The target is a MazG nucleotide pyrophosphohydrolase domain-containing protein from Clostridium.

Target sequence: MNLIKAYEEYTRVNNDYVNFIEGLVNSDLGDCNETQIKEELLCAQNSFESIKIRIDVEKVEEKDQENLRDLKYLVMDALFISADLVAFYKYKQPERFKMRAVNYINKKRRAEMFKDNHDGSCRV

Starting minibinder sequence: SKEVYEKLIAILEELLERIKGASLEERERIMDEIRDKMARLKVDNPKPPEAKAIKEAHKKASAELTPEIVEKVIEEVKKAMRAA

The predicted pose of the binder on its target:
């Protein structure tokens, strides 16, 4: 798998994940279909794990080593957060779920905002 | 290596000191920063046994996020370091 494809897969999976957990937070973790919600949380965790397995063996040229390390960090961060949210949902800790999810959502939205500002660079 | 375990212990000791007397909301904010440090450490040290030790320490500390649990996790990492 080349690095560009791995970044594209991470971006797709992470955008879907952020949208999904934002929906759960906005509904205040309402009681609609807990089984489906648990399955979707686990599915997201498994998707990040799949990406991790692929990038763990990725070989890239030296110029791309830093980008690979950053992707590995992004995937590892997502794995830690997704495991935590599965546990908080499963063990009925909705306040911790919301706090942790909101922090992750804000982190990803700030990263998108800084990227857009940097790419646009022009304040004019 | 022993250095990785020492770095993990330092991260957990920071967590322990910062959550003492902290509110639930403050503990969650602190844990976000600690998660960042643990994730970076694990990326830099991907092979067992170190990678496994980092993953388990994060899981256990994050699950309850109390001084008592974090102290227990620190002792478990120290035991693993002595066995390494």
């Amino acid at each position: 798998m080349n690095l560009i494809k791995a970044y594209e897969e991470y971006t797709r999976v992470n955008n879907d994940y952020v949208n999904f957990i934002e929906g759960l937070v906005n509904s205040d973790l309402g009681d609609c279909n807990e089984t489906q919600i648990k399955e979707e949380l686990l599915c997201a965790q498994n998707s990040f794990e799949s990406i991790k397995i692929r990038i763990d063996v990725e070989k890239v040229e030296e110029k791309d080593q830093e980008n690979l390390r950053d992707l590995k960090y992004l995937v590892m961060d997502a794995l830690f957060i997704s495991a935590d949210l599965v546990a908080f949902y499963k063990y009925k800790q909705p306040e911790r779920f919301k706090m942790r999810a909101v922090n992750y959502i804000n982190k990803k939205r700030r990263a998108e905002m800084f990227k857009d500002n940097h790419d646009g660079s022009c304040r004019v | 290596s022993k250095e990785v375990y020492e770095k993990l212990i330092a991260i957990l000791e920071e967590l322990l000191e910062r959550i003492k007397g902290a509110s639930l909301e403050e503990r969650e904010r602190i844990m976000d920063e600690i998660r960042d440090k643990m994730a970076r450490l694990k990326v830099d040290n991907p092979k067992p046994p170190e990678a496994k030790a980092i993953k388990e320490a994060h899981k256990k500390a994050s699950a309850e996020l109390t001084p008592e649990i974090v102290e227990k996790v620190i002792e478990e990492v120290k035991k693993a370091m002595r066995a390494a």

All structures and effects on binding here are computed, not measured.

Is Glu28→Lys + Arg35→Lys + Ala63→Lys predicted to be a stronger or weaker binder than the start, our initial reference? On the binder's second helix, Glu28 forms salt bridges with target Arg96 and Arg100, and Arg35 with target Asp77. On its third, Ala63 makes a backbone hydrogen bond to target Arg96.

Far weaker, the prediction says, with no reliable pose. Placing lysines near the target's arginines probably causes repulsion.

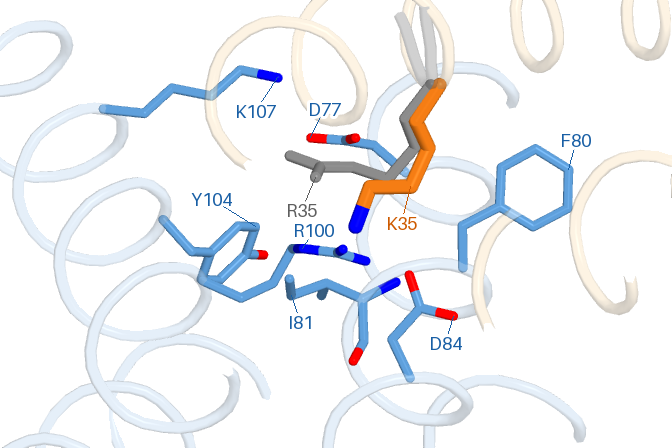
Arg35→Lys overlaid on the earlier pose near target Asp77 and Phe80, with the old side chain gray, the new orange and target residues blue. Each close-up shows one of several predicted models, with close polar atoms joined by dashes; only those that persist from model to model count as bonds in the text.

Is Val43→Leu + Ala63→Asn + Glu64→Trp + Leu65→Lys beneficial? Binder Val43 rests against target Lys72, Tyr73 and Met76, while the other three sit by target Arg96.

No, it is predicted to be very detrimental. No dependable pose emerges, so contacts cannot tell us which mutation is responsible.

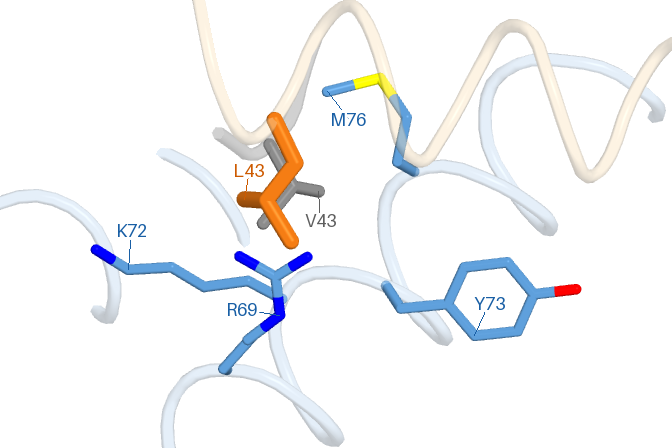
Val43→Leu beside target Lys72, Tyr73 and Met76.

Does Glu28→Lys + Met31→Val strengthen or weaken the complex? Binder Glu28 pairs with target Arg96 and Arg100, and binder Met31 grazes the latter.

It greatly weakens the modelled complex, leaving the pose uncertain. Charge reversal beside the arginines is again a suspect, though it is not tested alone.

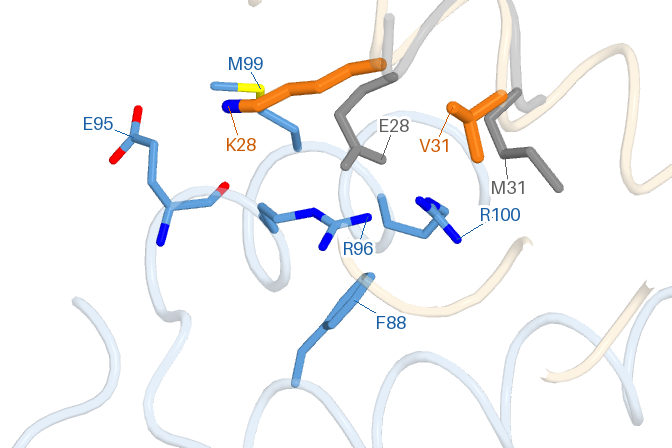
Glu28→Lys + Met31→Val overlaid on the earlier pose, near target Arg96 and Arg100.

Does computed binding get better or worse with Met31→Asp + His58→Glu + Ala63→Lys? Binder His58 leans on target Phe80, while the other two border the target's arginine pair.

Much worse, by prediction, and the binder cannot be placed reliably. An acid against an aromatic ring and a lysine near arginine could both be costly.

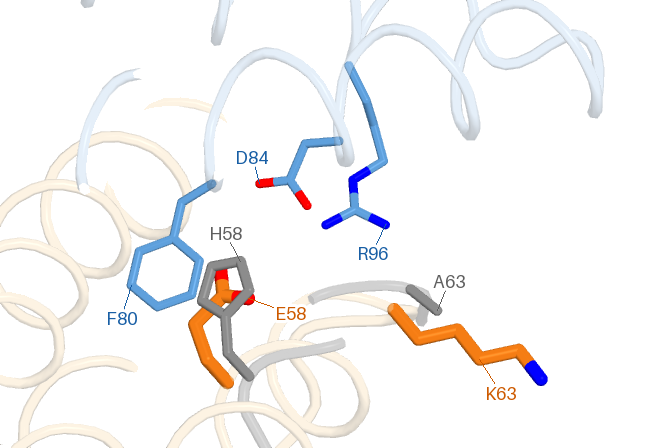
His58→Glu + Ala63→Lys with target Phe80, Asp84 and Arg96.

Is Lys42→Tyr + Glu56→Asp worth making, judging by predicted binding? Binder Lys42, on the second helix, touches target Met76 and Phe80 but lies close to the target's positive Lys52. Binder Glu56 has no lasting contact.

Likely yes: predicted binding improves, and this becomes the reference. The new tyrosine packs against target Lys52 and Met76. Trading charge repulsion for a broad, neutral ring plausibly explains the gain, although the aspartate may contribute.

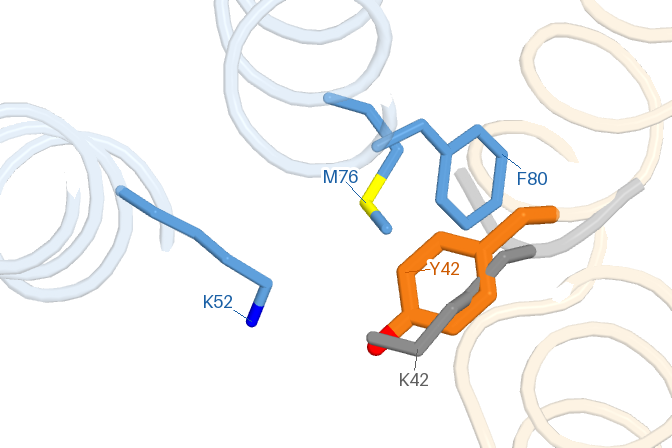
Lys42→Tyr among target Lys52, Met76 and Phe80.

Is Lys55→Ala + His58→Gln expected to be stronger or weaker than the reference? These third-helix residues lie against target Met76 and Phe80, respectively.

Neither: predicted binding is about equal, and the reference stays. Both contacts disappear and the pose shifts. Binder Glu28 loses its salt bridges, while binder Met38 and Tyr42 settle onto target Phe80, perhaps compensating.

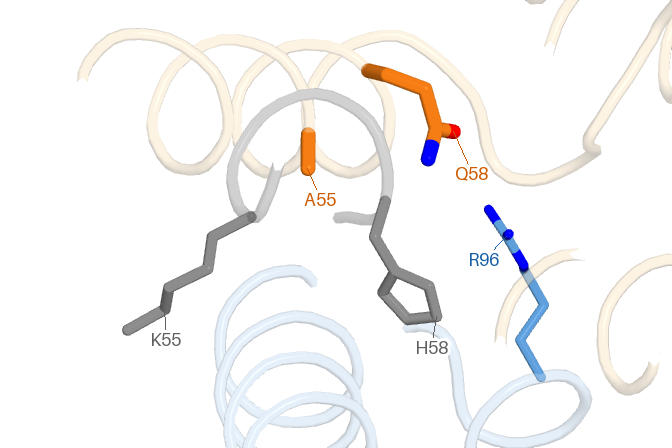
Lys55→Ala + His58→Gln with target Arg96, the old binder overlaid on the new pose.

Does Ser62→Asp + Ala63→Arg help engage the target? Binder Ser62 hydrogen-bonds to target Asp84 and Arg100, and both positions make backbone hydrogen bonds to target Arg96.

No, predicted binding suffers badly. The aspartate gains salt bridges to both target arginines but sits beside the target's negative Asp84. That repulsion, or the added arginine, may outweigh the new bridges.

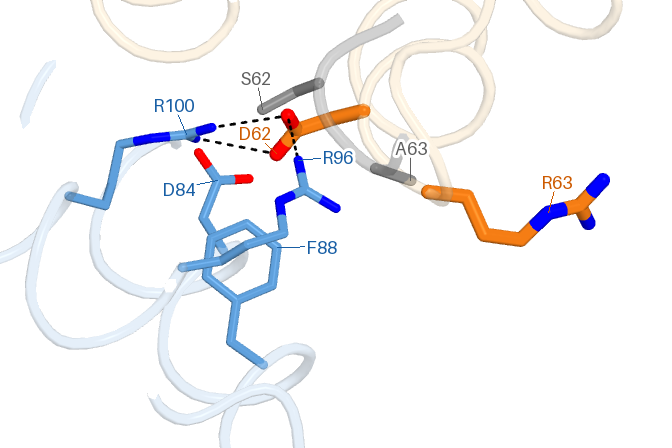
Ser62→Asp + Ala63→Arg near target Asp84, Arg96 and Arg100.

Does Arg35→Phe + Ala63→Leu strengthen or weaken the complex? In the current reference, binder Arg35 lies across target Phe80 and Ile81 and pairs with target Asp84. Binder Ala63 has its backbone bond to target Arg96.

It sharply weakens the predicted complex. The leucine keeps that bond and reaches target Tyr91. The phenylalanine still meets target Phe80 but cannot form a salt bridge, suggesting that packing alone does not replace arginine.

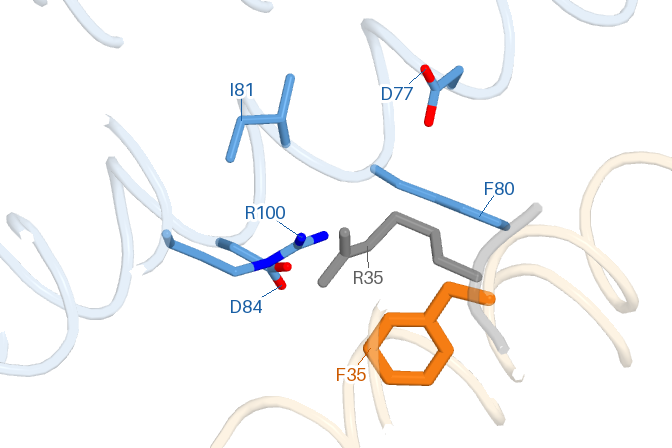
Arg35→Phe beside target Phe80, Ile81 and Asp84.

Is predicted binding better or worse with Asp32→Tyr + His58→Val? Binder Asp32 has no stable partner in the reference, and binder His58 touches target Phe80.

Much worse, as computed. The tyrosine reaches target Asn103 and Lys107, and the valine still touches target Phe80, so the contacts do not explain the drop.

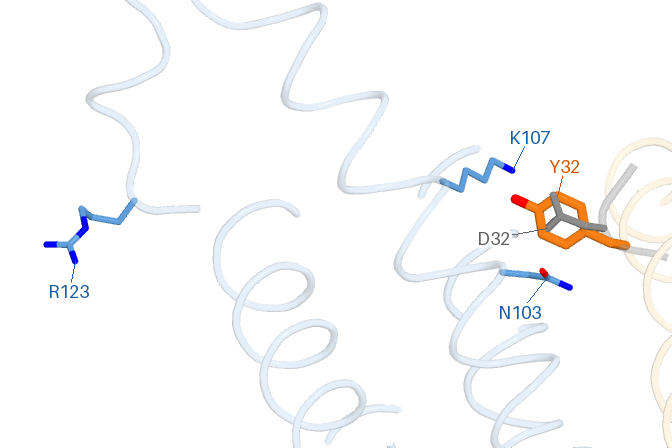
Asp32→Tyr with target Asn103, Lys107 and Arg123.

Is Val43→Phe + Ser62→Asp worth synthesizing? Binder Val43 sits against target Lys72 and Tyr73, while binder Ser62 bonds to target Asp84 and the arginine pair.

No, it is expected to bind far worse. The phenylalanine contacts target Arg69 and Tyr73, and the aspartate again faces target Asp84. Replacing a hydrogen bond with like charges is a plausible cause, though the bulkier ring may also matter.

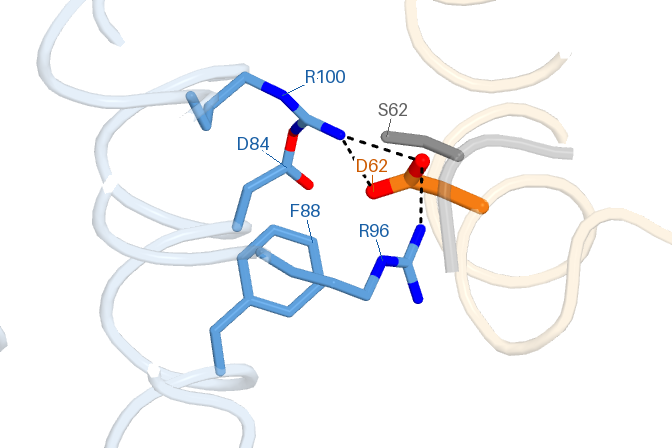
Ser62→Asp among target Asp84, Arg96 and Arg100.

Is Leu24→Gln + Met38→Leu + Lys47→Asp expected to make a stronger or weaker binder? On the binder's second helix, Leu24 touches target Met99 and Met38 only brushes target Phe80. Binder Lys47, in a loop, has no regular partner.

A stronger one, by prediction, and it becomes the reference. Binder Leu38 now packs against target Phe80, the glutamine skims target Arg96, and the aspartate stays unengaged. Better hydrophobic cover of the ring may be the reason, but no mutation is isolated.

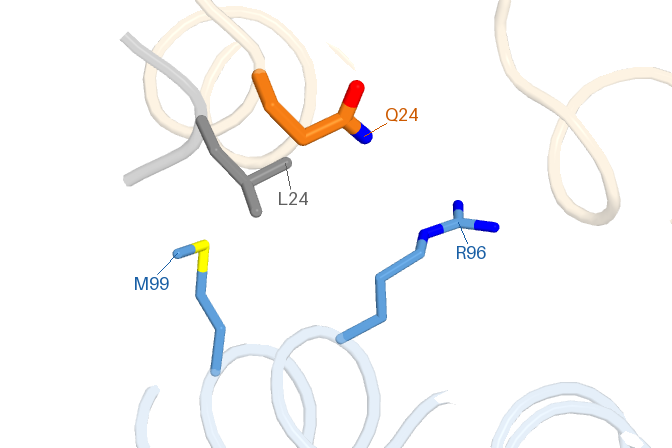
Leu24→Gln near target Arg96 and Met99.

Can Leu16→Lys + Gln24→Leu + Glu50→Leu + Lys59→Arg be considered beneficial? Binder Gln24 just reaches target Arg96, and the others make no consistent contact.

Yes, computed binding improves, and all four mutations join the reference. The restored leucine rests on target Arg96, and binder Ile54 gains contact with target Phe80. This packing may help, but the previous round improved while removing the same leucine, so indirect effects from the other mutations remain possible.

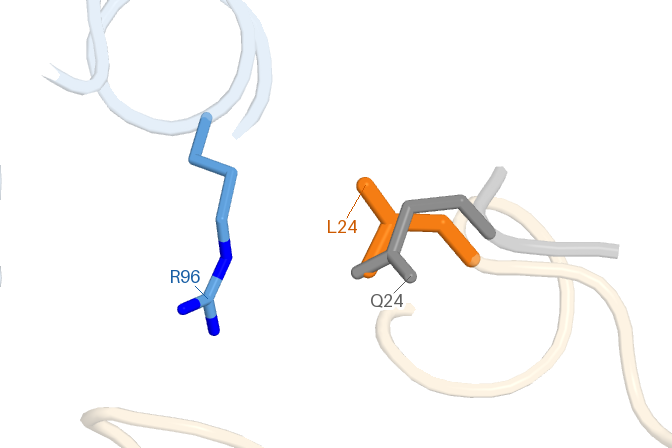
Gln24→Leu beside target Arg96.

Does Arg35→Tyr + Ala39→Trp tighten or loosen the predicted complex? Binder Arg35 pairs with target Asp84 and touches target Phe80 and Arg100. Binder Ala39 nestles against target Tyr73 and Met76.

It loosens the modelled complex severely, with no trustworthy pose. Tryptophan may be too large for alanine's space, and tyrosine cannot keep the salt bridge.

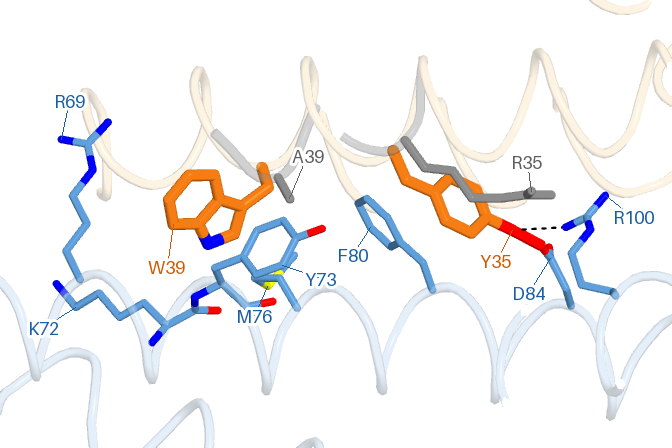
Arg35→Tyr + Ala39→Trp with target Tyr73, Met76, Phe80 and Asp84.

Does computed binding improve or decline with Glu28→Met + Arg35→Tyr + Ala39→Val? The first two positions form salt bridges with target Arg96 and Asp84, respectively, and the alanine faces target Tyr73 and Met76.

It is predicted to decline steeply. The methionine lies against target Arg96, Met99 and Arg100, the tyrosine hydrogen-bonds to target Asp84 and Arg100, and the valine adds target Asp77 and Phe80. These contacts apparently cannot make up for the lost charge pairs.

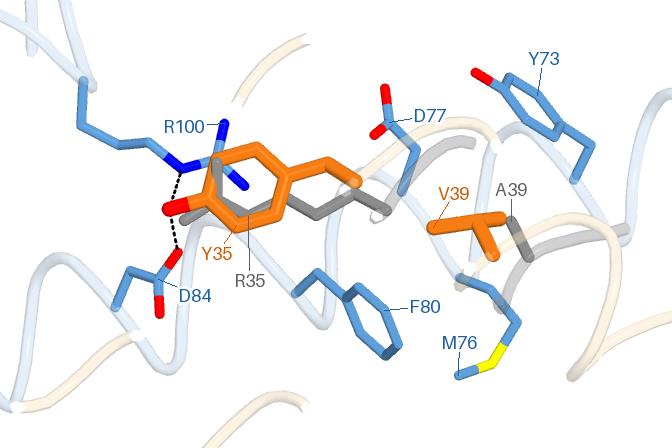
Arg35→Tyr + Ala39→Val near target Tyr73, Asp77, Asp84 and Arg100.

Would Glu28→Leu + Leu38→Arg + Leu65→Ala be worth making? Binder Glu28 pairs with target Arg96, which binder Leu65 grazes from a loop, and binder Leu38 covers target Phe80.

No, predicted binding is far poorer and the pose is unresolved. Losing a salt bridge and putting a charge into a hydrophobic contact could each be responsible.

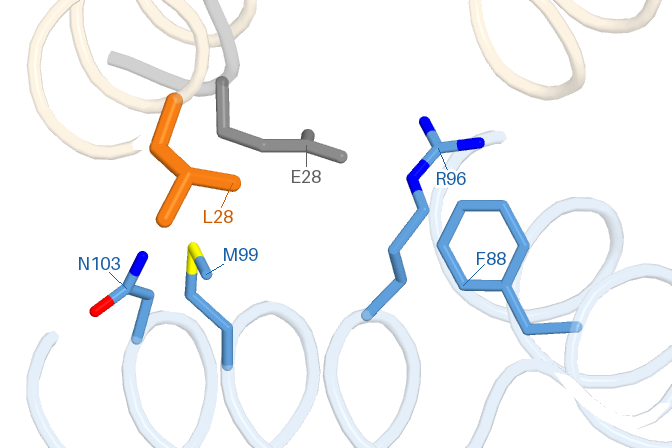
Glu28→Leu overlaid on the earlier pose, near target Arg96 and Met99.

Is Tyr42→Asp + Ser62→Phe predicted to be a stronger binder or a weaker one? Binder Tyr42 now touches target Lys52, Lys72 and Met76 and hydrogen-bonds to target Asp56. Binder Ser62 bonds to target Asp84.

Far weaker, as modelled. The aspartate pairs with target Lys52 but approaches the target's negative Asp56, while the phenylalanine keeps only the backbone bond to target Arg96. The lost hydroxyl groups probably suit these acidic neighbors better.

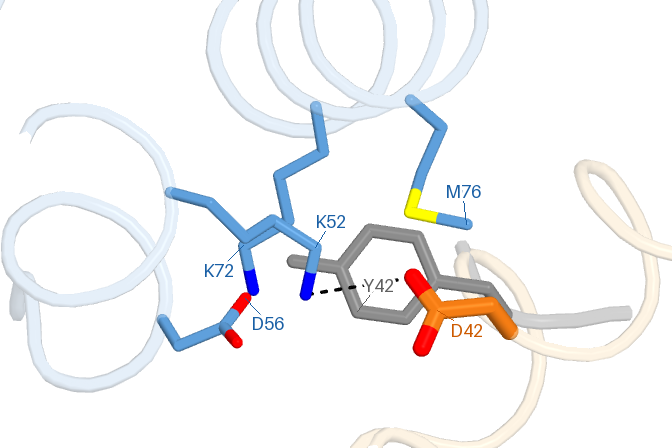
Tyr42→Asp among target Lys52, Asp56, Lys72 and Met76.

Does Leu24→Gly + Asp44→Thr + Ile54→Arg + Leu65→Tyr benefit computed binding? Binder Leu24 and Ile54 rest on target Arg96 and Phe80, respectively, while binder Asp44 and Leu65 make only glancing contacts.

No, it is predicted to do great harm. The arginine trades target Phe80 for a salt bridge with target Asp84, the other new residues hold no contacts, and binder Glu28 loses its bridge. Reduced packing and a helix loosened by glycine may both contribute.

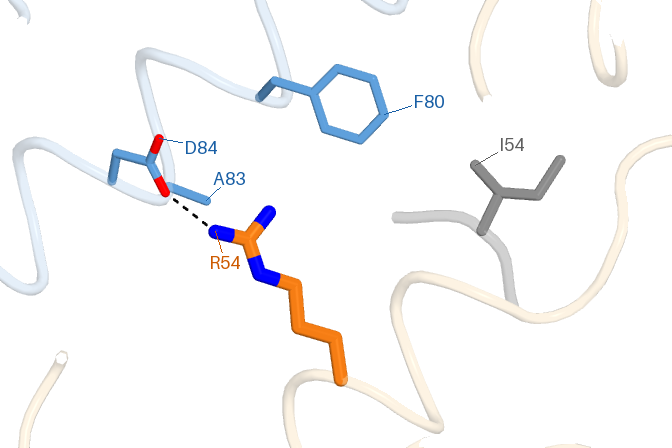
Ile54→Arg near target Phe80 and Asp84, the old binder overlaid on the new pose.

Does Pro46→Glu + Ile54→Val + Ser62→Asp + Ala63→Gln strengthen or weaken the complex? Binder Pro46, in a loop, brushes target Lys72. The other three contact target Phe80, Asp84 and Arg96, in that order.

It greatly weakens the computed complex. The new acids pair with target Lys72 and Arg96, but the valine scarcely reaches target Phe80 and the glutamine loses alanine's backbone bond. Repulsion from target Asp84 is again a likely contributor.

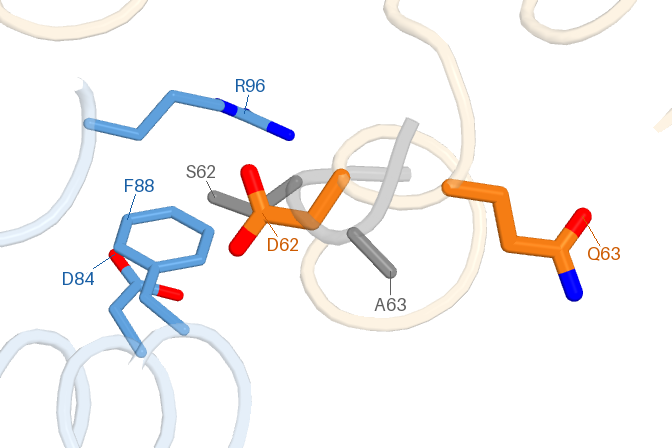
Ser62→Asp + Ala63→Gln with target Asp84, Phe88 and Arg96.

The best design is the reference from round twelve, predicted to bind far better than the start. It carries Leu16→Lys + Met38→Leu + Lys42→Tyr + Lys47→Asp + Glu50→Leu + Glu56→Asp + Lys59→Arg.

Final sequence: SKEVYEKLIAILEELKERIKGASLEERERIMDEIRDKLARLYVDNPDPPLAKAIKDAHRKASAELTPEIVEKVIEEVKKAMRAA

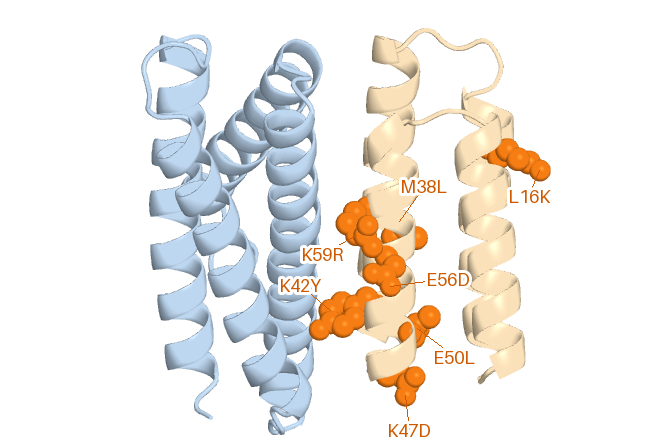
The final complex, with the target pale blue, the binder pale orange and side chains that differ from the start as orange spheres.

What does this target want? Every round combines mutations, so preferences at single positions are inferences. The predictions favor hydrophobic cover for target Phe80, supplied by binder Leu38 and Ile54 alongside His58. Around target Tyr73 and Met76, they favor a small residue at binder position 39, a compact hydrophobic one at 43, and tyrosine at 42 for both packing and hydrogen bonding.

On the polar side, they favor binder Glu28 facing target Arg96, with binder Leu24 and Ala63 close by, and binder Arg35 and the small, neutral Ser62 sharing target Asp84. They disfavor designs that put positive charge at binder positions 28, 38, 54 or 63, acids at 42 or 62, aromatic rings at 35, or extra bulk at 39 or 43. Here, a new salt bridge tends not to pay off in the predictions when it brings like charges together or costs existing packing.